# Shaping a nanobody against a bacterial cupin

A methionine on one of the target's helices lies at the heart of this binding site, with strands and a glutamate-rich loop nearby. The target is a bacterial Cupin 2 conserved barrel domain-containing protein, and the binder is a nanobody.

Target sequence: MSAHMSVFAPRTYKKGHRHGPGRAILIPKGEGYSLMWKEGEEKVVVRWQEGSMFVPPNRWFHQHFNVGAEPARYLAIHPPIQLNGYTEKVVNKNDQVEYVDEDPSIRAMFESELGQRGLKTLMPDEVYTDPDFAWR

Starting nanobody: EVQLLESGGGLVQPGGSLRLSCAASGRTGNFYAMAWFRQAPGKERELVSEIFVFGSANYADSVKGRFTISRDNSKNTLYLQMNSLKPEDTAVYYCNARSWRGSKPYDYWGQGTLVTVSS

Backbone model:
Amino acid sequence: MSAHMSVFAPRTYKKGHRHGPGRAILIPKGEGYSLMWKEGEEKVVVRWQEGSMFVPPNRWFHQHFNVGAEPARYLAIHPPIQLNGYTEKVVNKNDQVEYVDEDPSIRAMFESELGQRGLKTLMPDEVYTDPDFAWR
Amino acid sequence: EVQLLESGGGLVQPGGSLRLSCAASGRTGNFYAMAWFRQAPGKERELVSEIFVFGSANYADSVKGRFTISRDNSKNTLYLQMNSLKPEDTAVYYCNARSWRGSKPYDYWGQGTLVTVSS
Repeated sequence: MSAHMSVFAPRTYKKGHRHGPGRAILIPKGEGYSLMWKEGEEKVVVRWQEGSMFVPPNRWFHQHFNVGAEPARYLAIHPPIQLNGYTEKVVNKNDQVEYVDEDPSIRAMFESELGQRGLKTLMPDEVYTDPDFAWR
Repeated sequence: EVQLLESGGGLVQPGGSLRLSCAASGRTGNFYAMAWFRQAPGKERELVSEIFVFGSANYADSVKGRFTISRDNSKNTLYLQMNSLKPEDTAVYYCNARSWRGSKPYDYWGQGTLVTVSS
């Protein structure tokens, strides 16, 4: 069993991606939501906040949105490597969704949820125009 | 299978109020938004108001301050409270629900309910 902590910048969201196997995610601080889906299928929308736990299924796409004013933290808990095919890294271009390839409604929902909280997005404009955008 | 059933339309005098309801049934757990659209005779269907699954709402400028969208998740029902109605609000009002399927939104539509504002 292994674990790692990640930090999501406030008022941003990461690219959708998939990997295996599934893992448990605990949110010790922050608020937001996640999208989870099998390729080509309907996205499941999951709200989370401090104290939440959820599990993106094995090889499903998932995408995390921080709608809070503060950095969100999550703790990922990985199952023991069992056999064959365990990986957390995105190894194939088809396993990640670029921001420019997303329907505008993804951004629209995020900005609406921020606006309800009196917040404005911190996503750089370049994420929506640069097909090779990468966070630094 | 998703079904949306509107109710609450009717005839009302200018300045009056109506409350529209939309009962959603079927596989509804993955909607990211619900909305009210309207279509007046000879005009294109236009967004009146939308509410995202976590509660944020947007309104067309023509209805801001007069209409309130809300959703009761326990009853899986969308509402539109329409106050201070004007003749230009006369239209068929449609309930809409949206999910993401693949790379695009997928829309579900009700049959519509007629609202007539006339003296």

All structures and binding changes here come from computation, with none measured at the bench. Numbering runs sequentially along each chain, without an antibody scheme. Mutations always belong to the binder, and each step builds on the best design so far.

## Step 1: Tyr32Trp and Gly102Gln

Tyr32 in CDR1 rests on target Ser105 and Met109, while Gly102 in CDR3 grazes target Gly40, Glu41 and Lys43. Per the model, the pair probably impairs recognition severely. No reliable pose emerges, so we cannot tell whether either larger side chain crowds the target.

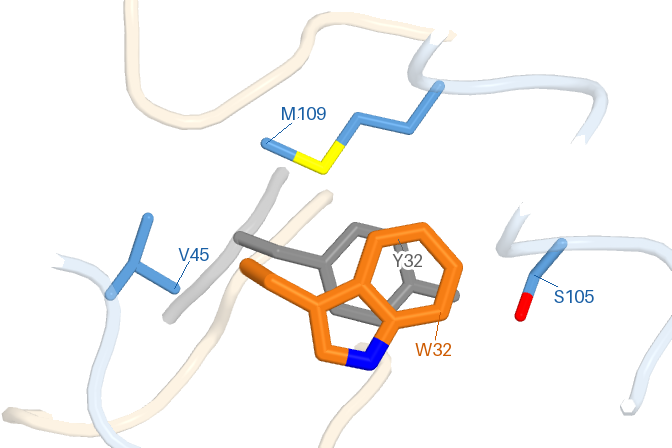
Tyr32Trp near target Val45, Ser105 and Met109, with the old side chain gray, the new one orange and target residues blue. Dashes in these pictures mark polar contacts in a single prediction; the text goes by what most predictions agree on, which may be fewer bonds.

## Step 2: Phe54Ile and Trp100Tyr

Phe54 in CDR2 lies against target Tyr33, Val45, Arg47, Met109 and Glu113. Trp100 in CDR3 covers target Leu35, Lys43, Ser105, Ile106 and Met109, hydrogen bonding to Ser105 and the Lys43 backbone. If the binder takes on both mutations, its engagement will likely be greatly impaired. The complex becomes uncertain, plausibly because two broad contacts are disturbed together.

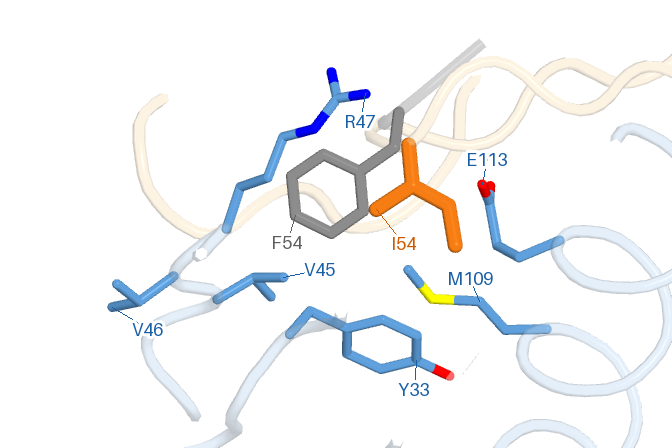
Phe54Ile, overlaid on the earlier pose, near target Tyr33, Val45, Arg47 and Met109.

## Step 3: Asn30Tyr and Phe54Val

Asn30 in CDR1 hydrogen bonds to target Glu42 and touches Val44, and Phe54 has its five neighbors. When you put in these mutations, predicted affinity falls. Tyr30 touches both target residues without the hydrogen bond. Val54 gains a backbone bond to target Arg47 but stops packing against it and Val45. Valine may be too short, and several polar contacts also rearrange.

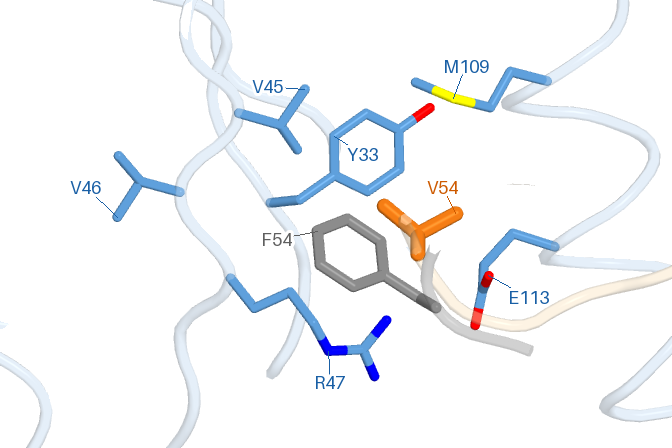
Phe54Val among target Tyr33, Val45, Arg47, Met109 and Glu113.

## Step 4: Phe54Tyr, Ala57Ile, Gly102Leu and Lys104Asp

Phe54 sits between the target's strands and helix. Ala57 brushes target Ser112, Gly102 skims the acidic loop, and Lys104 has no lasting partner. Where these mutations are made, modelled affinity drops steeply. Without a dependable pose, the cause stays open.

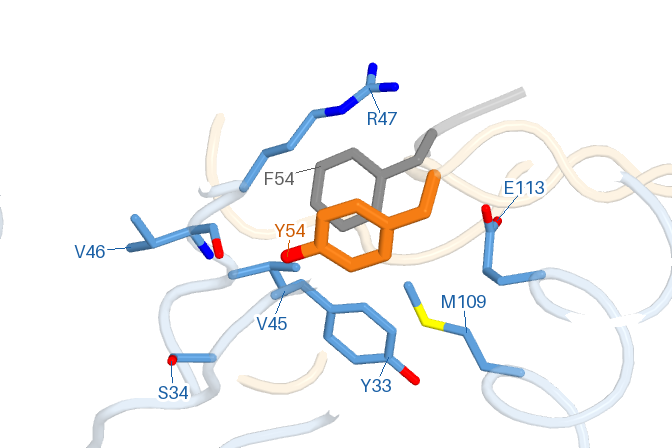
Phe54Tyr, placed on the earlier pose, near target Tyr33, Val45, Arg47 and Glu113.

## Step 5: Phe54Leu and Ser56Asn

Beside Phe54 and its pocket, Ser56 hydrogen bonds to target Ser112, Glu113 and, through the backbone, Gln116. What happens to predicted binding is that it goes down. Leu54 keeps all five neighbors and adds a backbone bond to target Arg47. Asn56 still bonds to target Ser112 but loses the bonds to Glu113 and Gln116, making it the likelier cause.

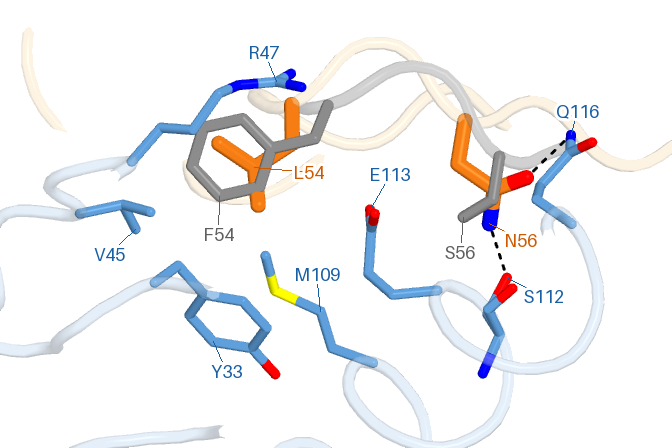
Phe54Leu and Ser56Asn beside target Arg47, Met109, Ser112, Glu113 and Gln116.

## Step 6: Phe54Leu and Arg101Ile

Phe54 occupies the pocket, while Arg101 in CDR3 only skims target Gly40, Glu41 and Glu42. Predicted affinity for this variant goes up, and both mutations carry forward. Leu54 again keeps the packing and bonds to the target at Arg47. Ile101 settles against target Glu41 and Val53 against target Val45, although Tyr108 loses its bond to target Glu42. Closer nonpolar packing may explain the gain, but neither mutation can claim it alone.

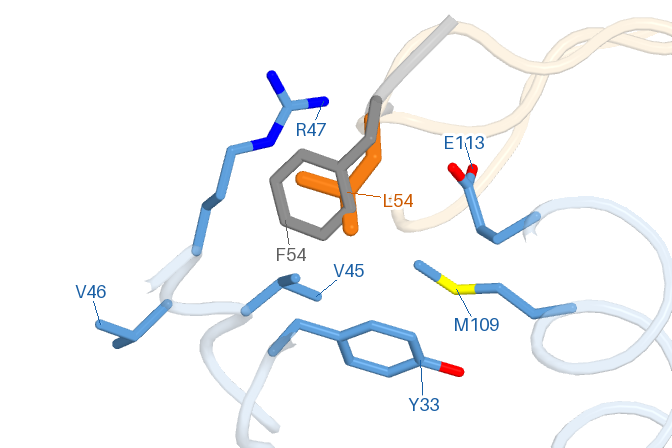
Phe54Leu surrounded by target Tyr33, Val45, Arg47, Met109 and Glu113.

## Step 7: Val53Pro and Leu54Met

Val53 touches target Val45, and Leu54 fills the adjoining pocket. Per the model, these mutations probably impair recognition badly. Pro53 reaches target Met109, but Met54 and Trp100 both lose it, and the backbone bond to target Arg47 disappears. Proline's rigid backbone or methionine's different shape may unsettle the fit.

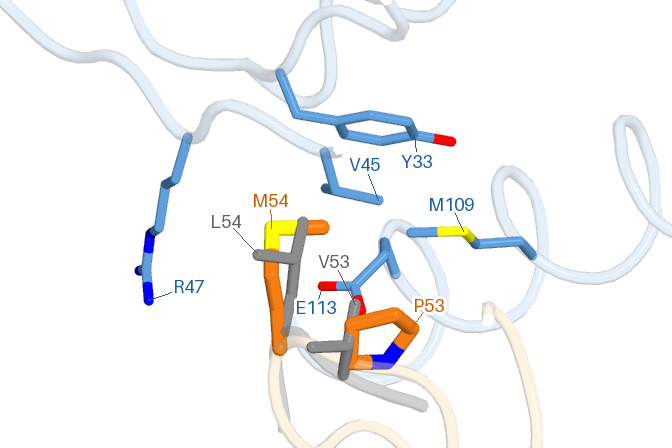
Val53Pro and Leu54Met near target Tyr33, Val45, Arg47 and Met109.

## Step 8: Tyr32Val and Leu54Arg

Tyr32 now hydrogen bonds to target Ser105, and Leu54 lies against target Arg47 and its pocket neighbors. If the binder takes on this pair, its engagement will likely be much weaker. No trustworthy pose results. A positive charge beside target Arg47 could be costly, as could losing the tyrosine ring.

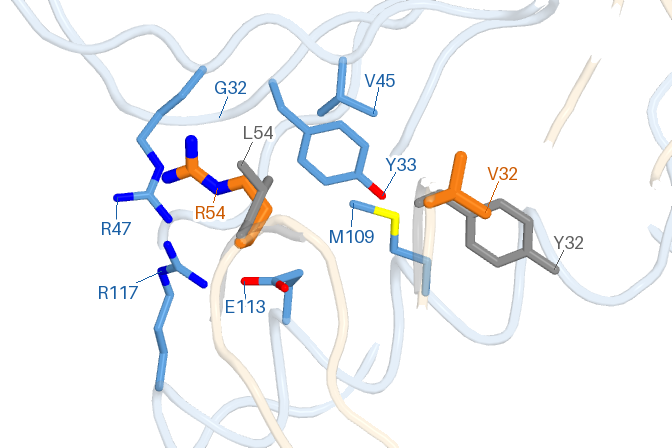
Leu54Arg and Tyr32Val, set on the earlier pose, with target Tyr33, Arg47, Met109 and Glu113.

## Step 9: Asn30Lys, Leu54Lys, Trp100His and Ile101Asn

Asn30 bonds to target Glu42, Ile101 touches target Glu41, and Leu54 and Trp100 both reach target Met109. When you put in all four mutations, expected affinity falls sharply. The model cannot place the binder reliably, perhaps because three hydrophobic side chains become polar at once.

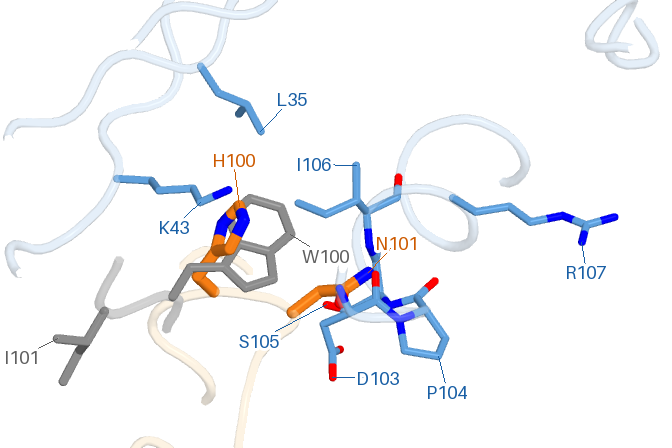
Trp100His and Ile101Asn, overlaid on the earlier pose, near target Leu35, Lys43, Ser105 and Ile106.

## Step 10: Arg27Ser and Tyr32Trp

Arg27 in CDR1 grazes target Glu42, and Tyr32 bonds to target Ser105. Where these mutations are made, computed affinity slips. Ser27 has no steady partner, and Trp32 touches target Ser105 without bonding. Thr28 and Ile101 gain loop contacts, but Asn58 loses its bond to target Ser112. A poorer hold on the helix may be responsible.

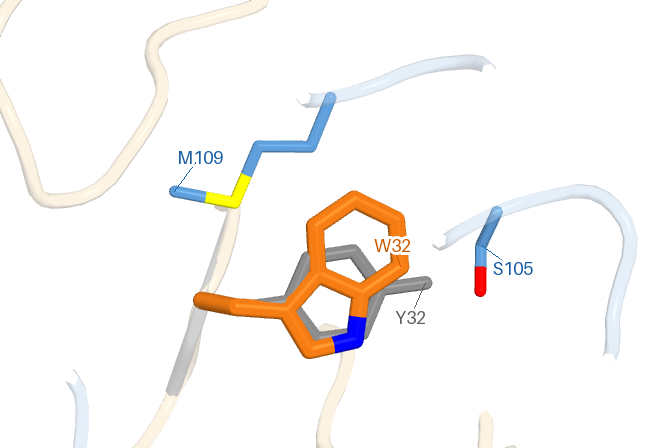
Tyr32Trp beside target Ser105 and Met109.

## Step 11: Phe52Tyr, Ser99Lys, Gly102Asp and Ser103Asn

Phe52 in CDR2 rests on target Met109 and Ser112. In CDR3, Ser99 and Ser103 brush target Glu42 and Asp103 respectively, while Gly102 now shares a backbone bond with target Glu41. What happens to predicted binding is that it goes up, so all four mutations carry forward.

Tyr52 keeps the ring's contacts, and Lys99 forms a salt bridge with target Glu42. Asp102 retains the backbone bond, lies against target Glu39 and Gly40, and hydrogen bonds to target Trp37 and the Gly40 backbone. Asn103 bonds to target Lys43 and touches Val97. This network probably explains the gain, though individual shares are unknown. Notice that an acidic side chain can fit beside an acidic loop when it finds hydrogen bond donors.

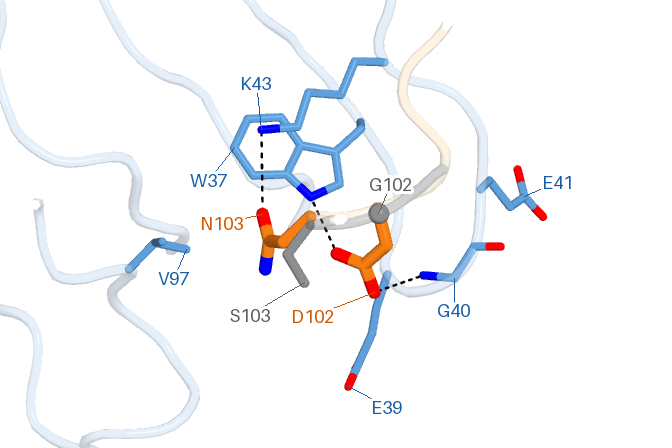
Gly102Asp and Ser103Asn with target Trp37, Glu39, Gly40, Glu41, Lys43 and Val97.

## Step 12: Leu54Ala and Asp102Glu

Leu54 fills its pocket, and Asp102 links target Trp37 and Gly40. Predicted affinity for this variant goes far down, with no credible pose. Alanine may leave a cavity, while glutamate may overshoot the aspartate's partners.

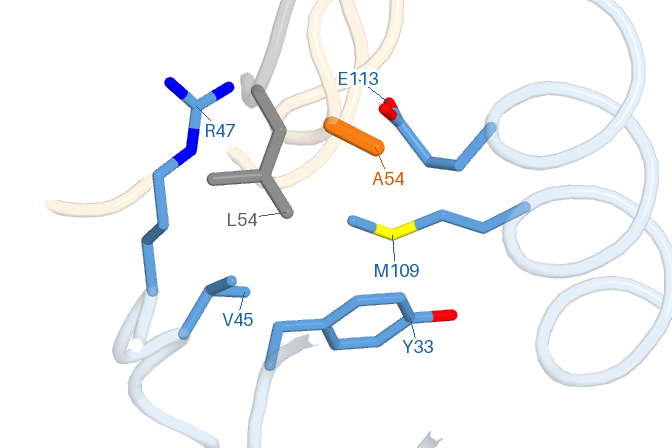
Leu54Ala, placed on the earlier pose, among target Tyr33, Val45, Arg47 and Met109.

## Step 13: Gly29Ser, Leu54Phe, Ile101Arg and Pro105Glu

Gly29 has no steady contact, Leu54 sits in the pocket, Ile101 touches target Glu41, and Pro105 in CDR3 rests on target Asp103. Per the model, this set probably impairs recognition. Ser29 stays free, Phe54 matches leucine's contacts, and Arg101 forms a salt bridge with target Glu42. However, Glu105 puts negative charge beside target Asp103, and Asn103 loses its bond to target Lys43. Repulsion is plausible, though undoing step 6 may also contribute.

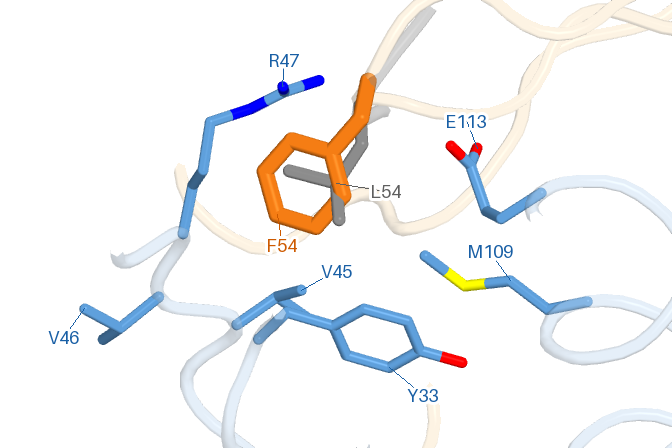
Leu54Phe among target Tyr33, Val45, Arg47, Met109 and Glu113.

## Step 14: Leu54Trp and Asp102Ala

Leu54 spans target Val45 and Met109, and Asp102 bonds to target Trp37 and Gly40. If the binder takes on these mutations, its engagement will likely be heavily impaired. The pose is unresolved. Tryptophan may overfill the pocket, and alanine cannot make side-chain hydrogen bonds.

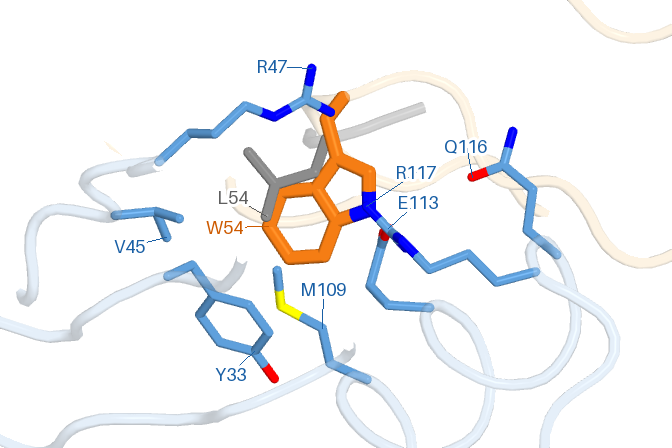
Leu54Trp, set on the earlier pose, near target Tyr33, Arg47, Met109 and Glu113.

## Step 15: Tyr52Arg and Gly55Arg

Tyr52 covers target Met109 and Ser112, while Gly55 lightly meets target Arg47, Glu113 and Gln116. When you put in both arginines, predicted affinity plunges. No convincing complex forms. Losing the ring or crowding the glycine's space could be to blame.

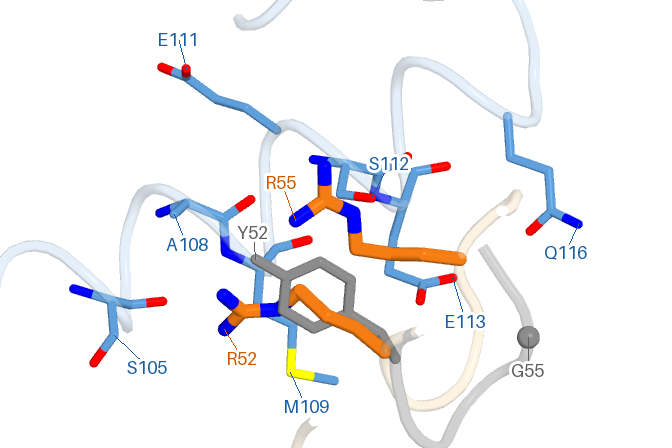
Tyr52Arg and Gly55Arg, overlaid on the earlier pose, along target Met109, Ser112, Glu113 and Gln116.

## Step 16: Arg27Lys, Tyr52Asn, Leu54Tyr and Pro105Asp

Arg27 now forms a salt bridge with target Glu42, Tyr52 and Leu54 share target Met109, and Pro105 touches target Asp103. Where these mutations are made, modelled affinity drops a long way. The binder's placement is uncertain, but disturbed packing and an acid near target Asp103 are both suspects.

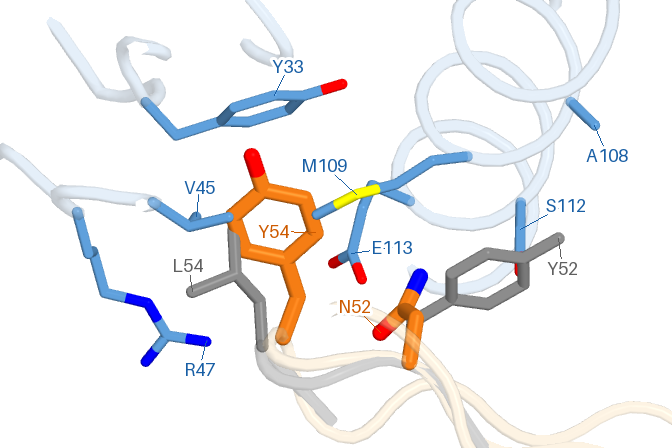
Leu54Tyr and Tyr52Asn, placed on the earlier pose, near target Tyr33, Arg47, Met109 and Ser112.

## Step 17: Tyr52Gln and Asn58Asp

Tyr52 lies on target Met109 and Ser112, and Asn58 in CDR2 hydrogen bonds to that serine. What happens to expected binding is that it goes down. Gln52 keeps only target Met109, Asp58 loses steady contact, and Tyr32 and Ser56 shed some helix packing. The grip on the helix seems to loosen.

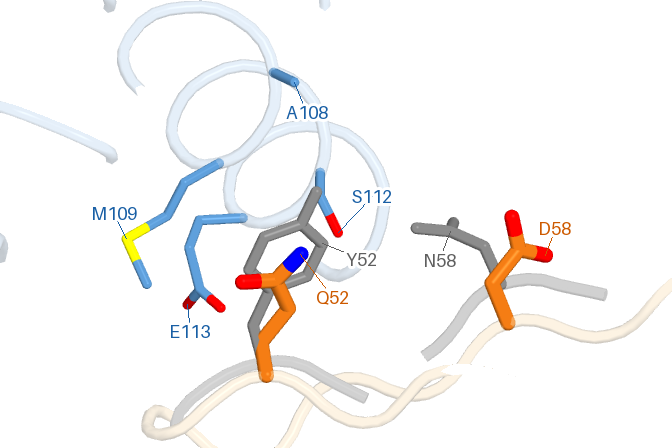
Tyr52Gln and Asn58Asp beside target Ala108, Met109, Ser112 and Glu113.

## Step 18: Phe31Leu and Tyr106Asn

Neither Phe31 in CDR1 nor Tyr106 in CDR3 touches the target steadily. Predicted affinity for this variant stays about the same, and it is not carried forward. The replacements also stay clear of the target, which probably explains the indifference, although Ile101 loses contact with target Glu41.

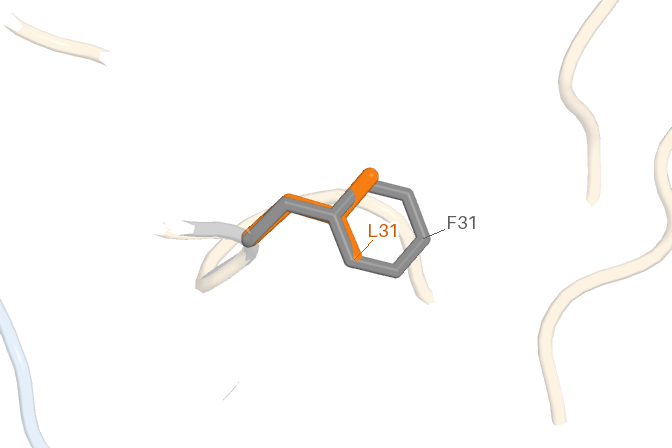
Phe31Leu, with no target residue close enough to draw.

## The resulting design

The best design overall comes from step 11 and carries Phe52Tyr, Phe54Leu, Ser99Lys, Arg101Ile, Gly102Asp and Ser103Asn. It is predicted to bind far better than the starting nanobody, with a confidently modelled interface.

Final sequence: EVQLLESGGGLVQPGGSLRLSCAASGRTGNFYAMAWFRQAPGKERELVSEIYVLGSANYADSVKGRFTISRDNSKNTLYLQMNSLKPEDTAVYYCNARKWIDNKPYDYWGQGTLVTVSS

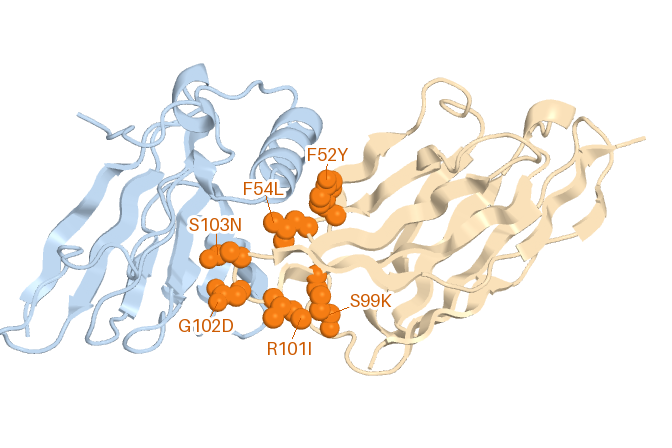
The whole final complex, with the target pale blue, the binder pale orange and side chains that differ from the start as orange spheres.

## What this target wants

The predictions favor hydrophobic cover around target Met109, supplied by Tyr32, an aromatic ring at binder position 52, Leu54 and Trp100. At position 54, leucine and phenylalanine both reach the whole pocket, and leucine appears in both improvements. Along the target helix, Ser56 and Asn58 provide short hydrogen bonding side chains.

At the acidic loop, the predictions favor Arg27, Asn30 and Lys99 around target Glu42, with Ile101 against target Glu41. Asp102 supplies a short acceptor for target Trp37 and Gly40, and Asn103 a polar partner for target Lys43.

They argue against very small, very bulky or positive residues at binder position 54, against giving up the ring at 52 or the tryptophan at 100, and against acids at 105 facing target Asp103. Since every step combines mutations, these preferences remain inferences about individual positions.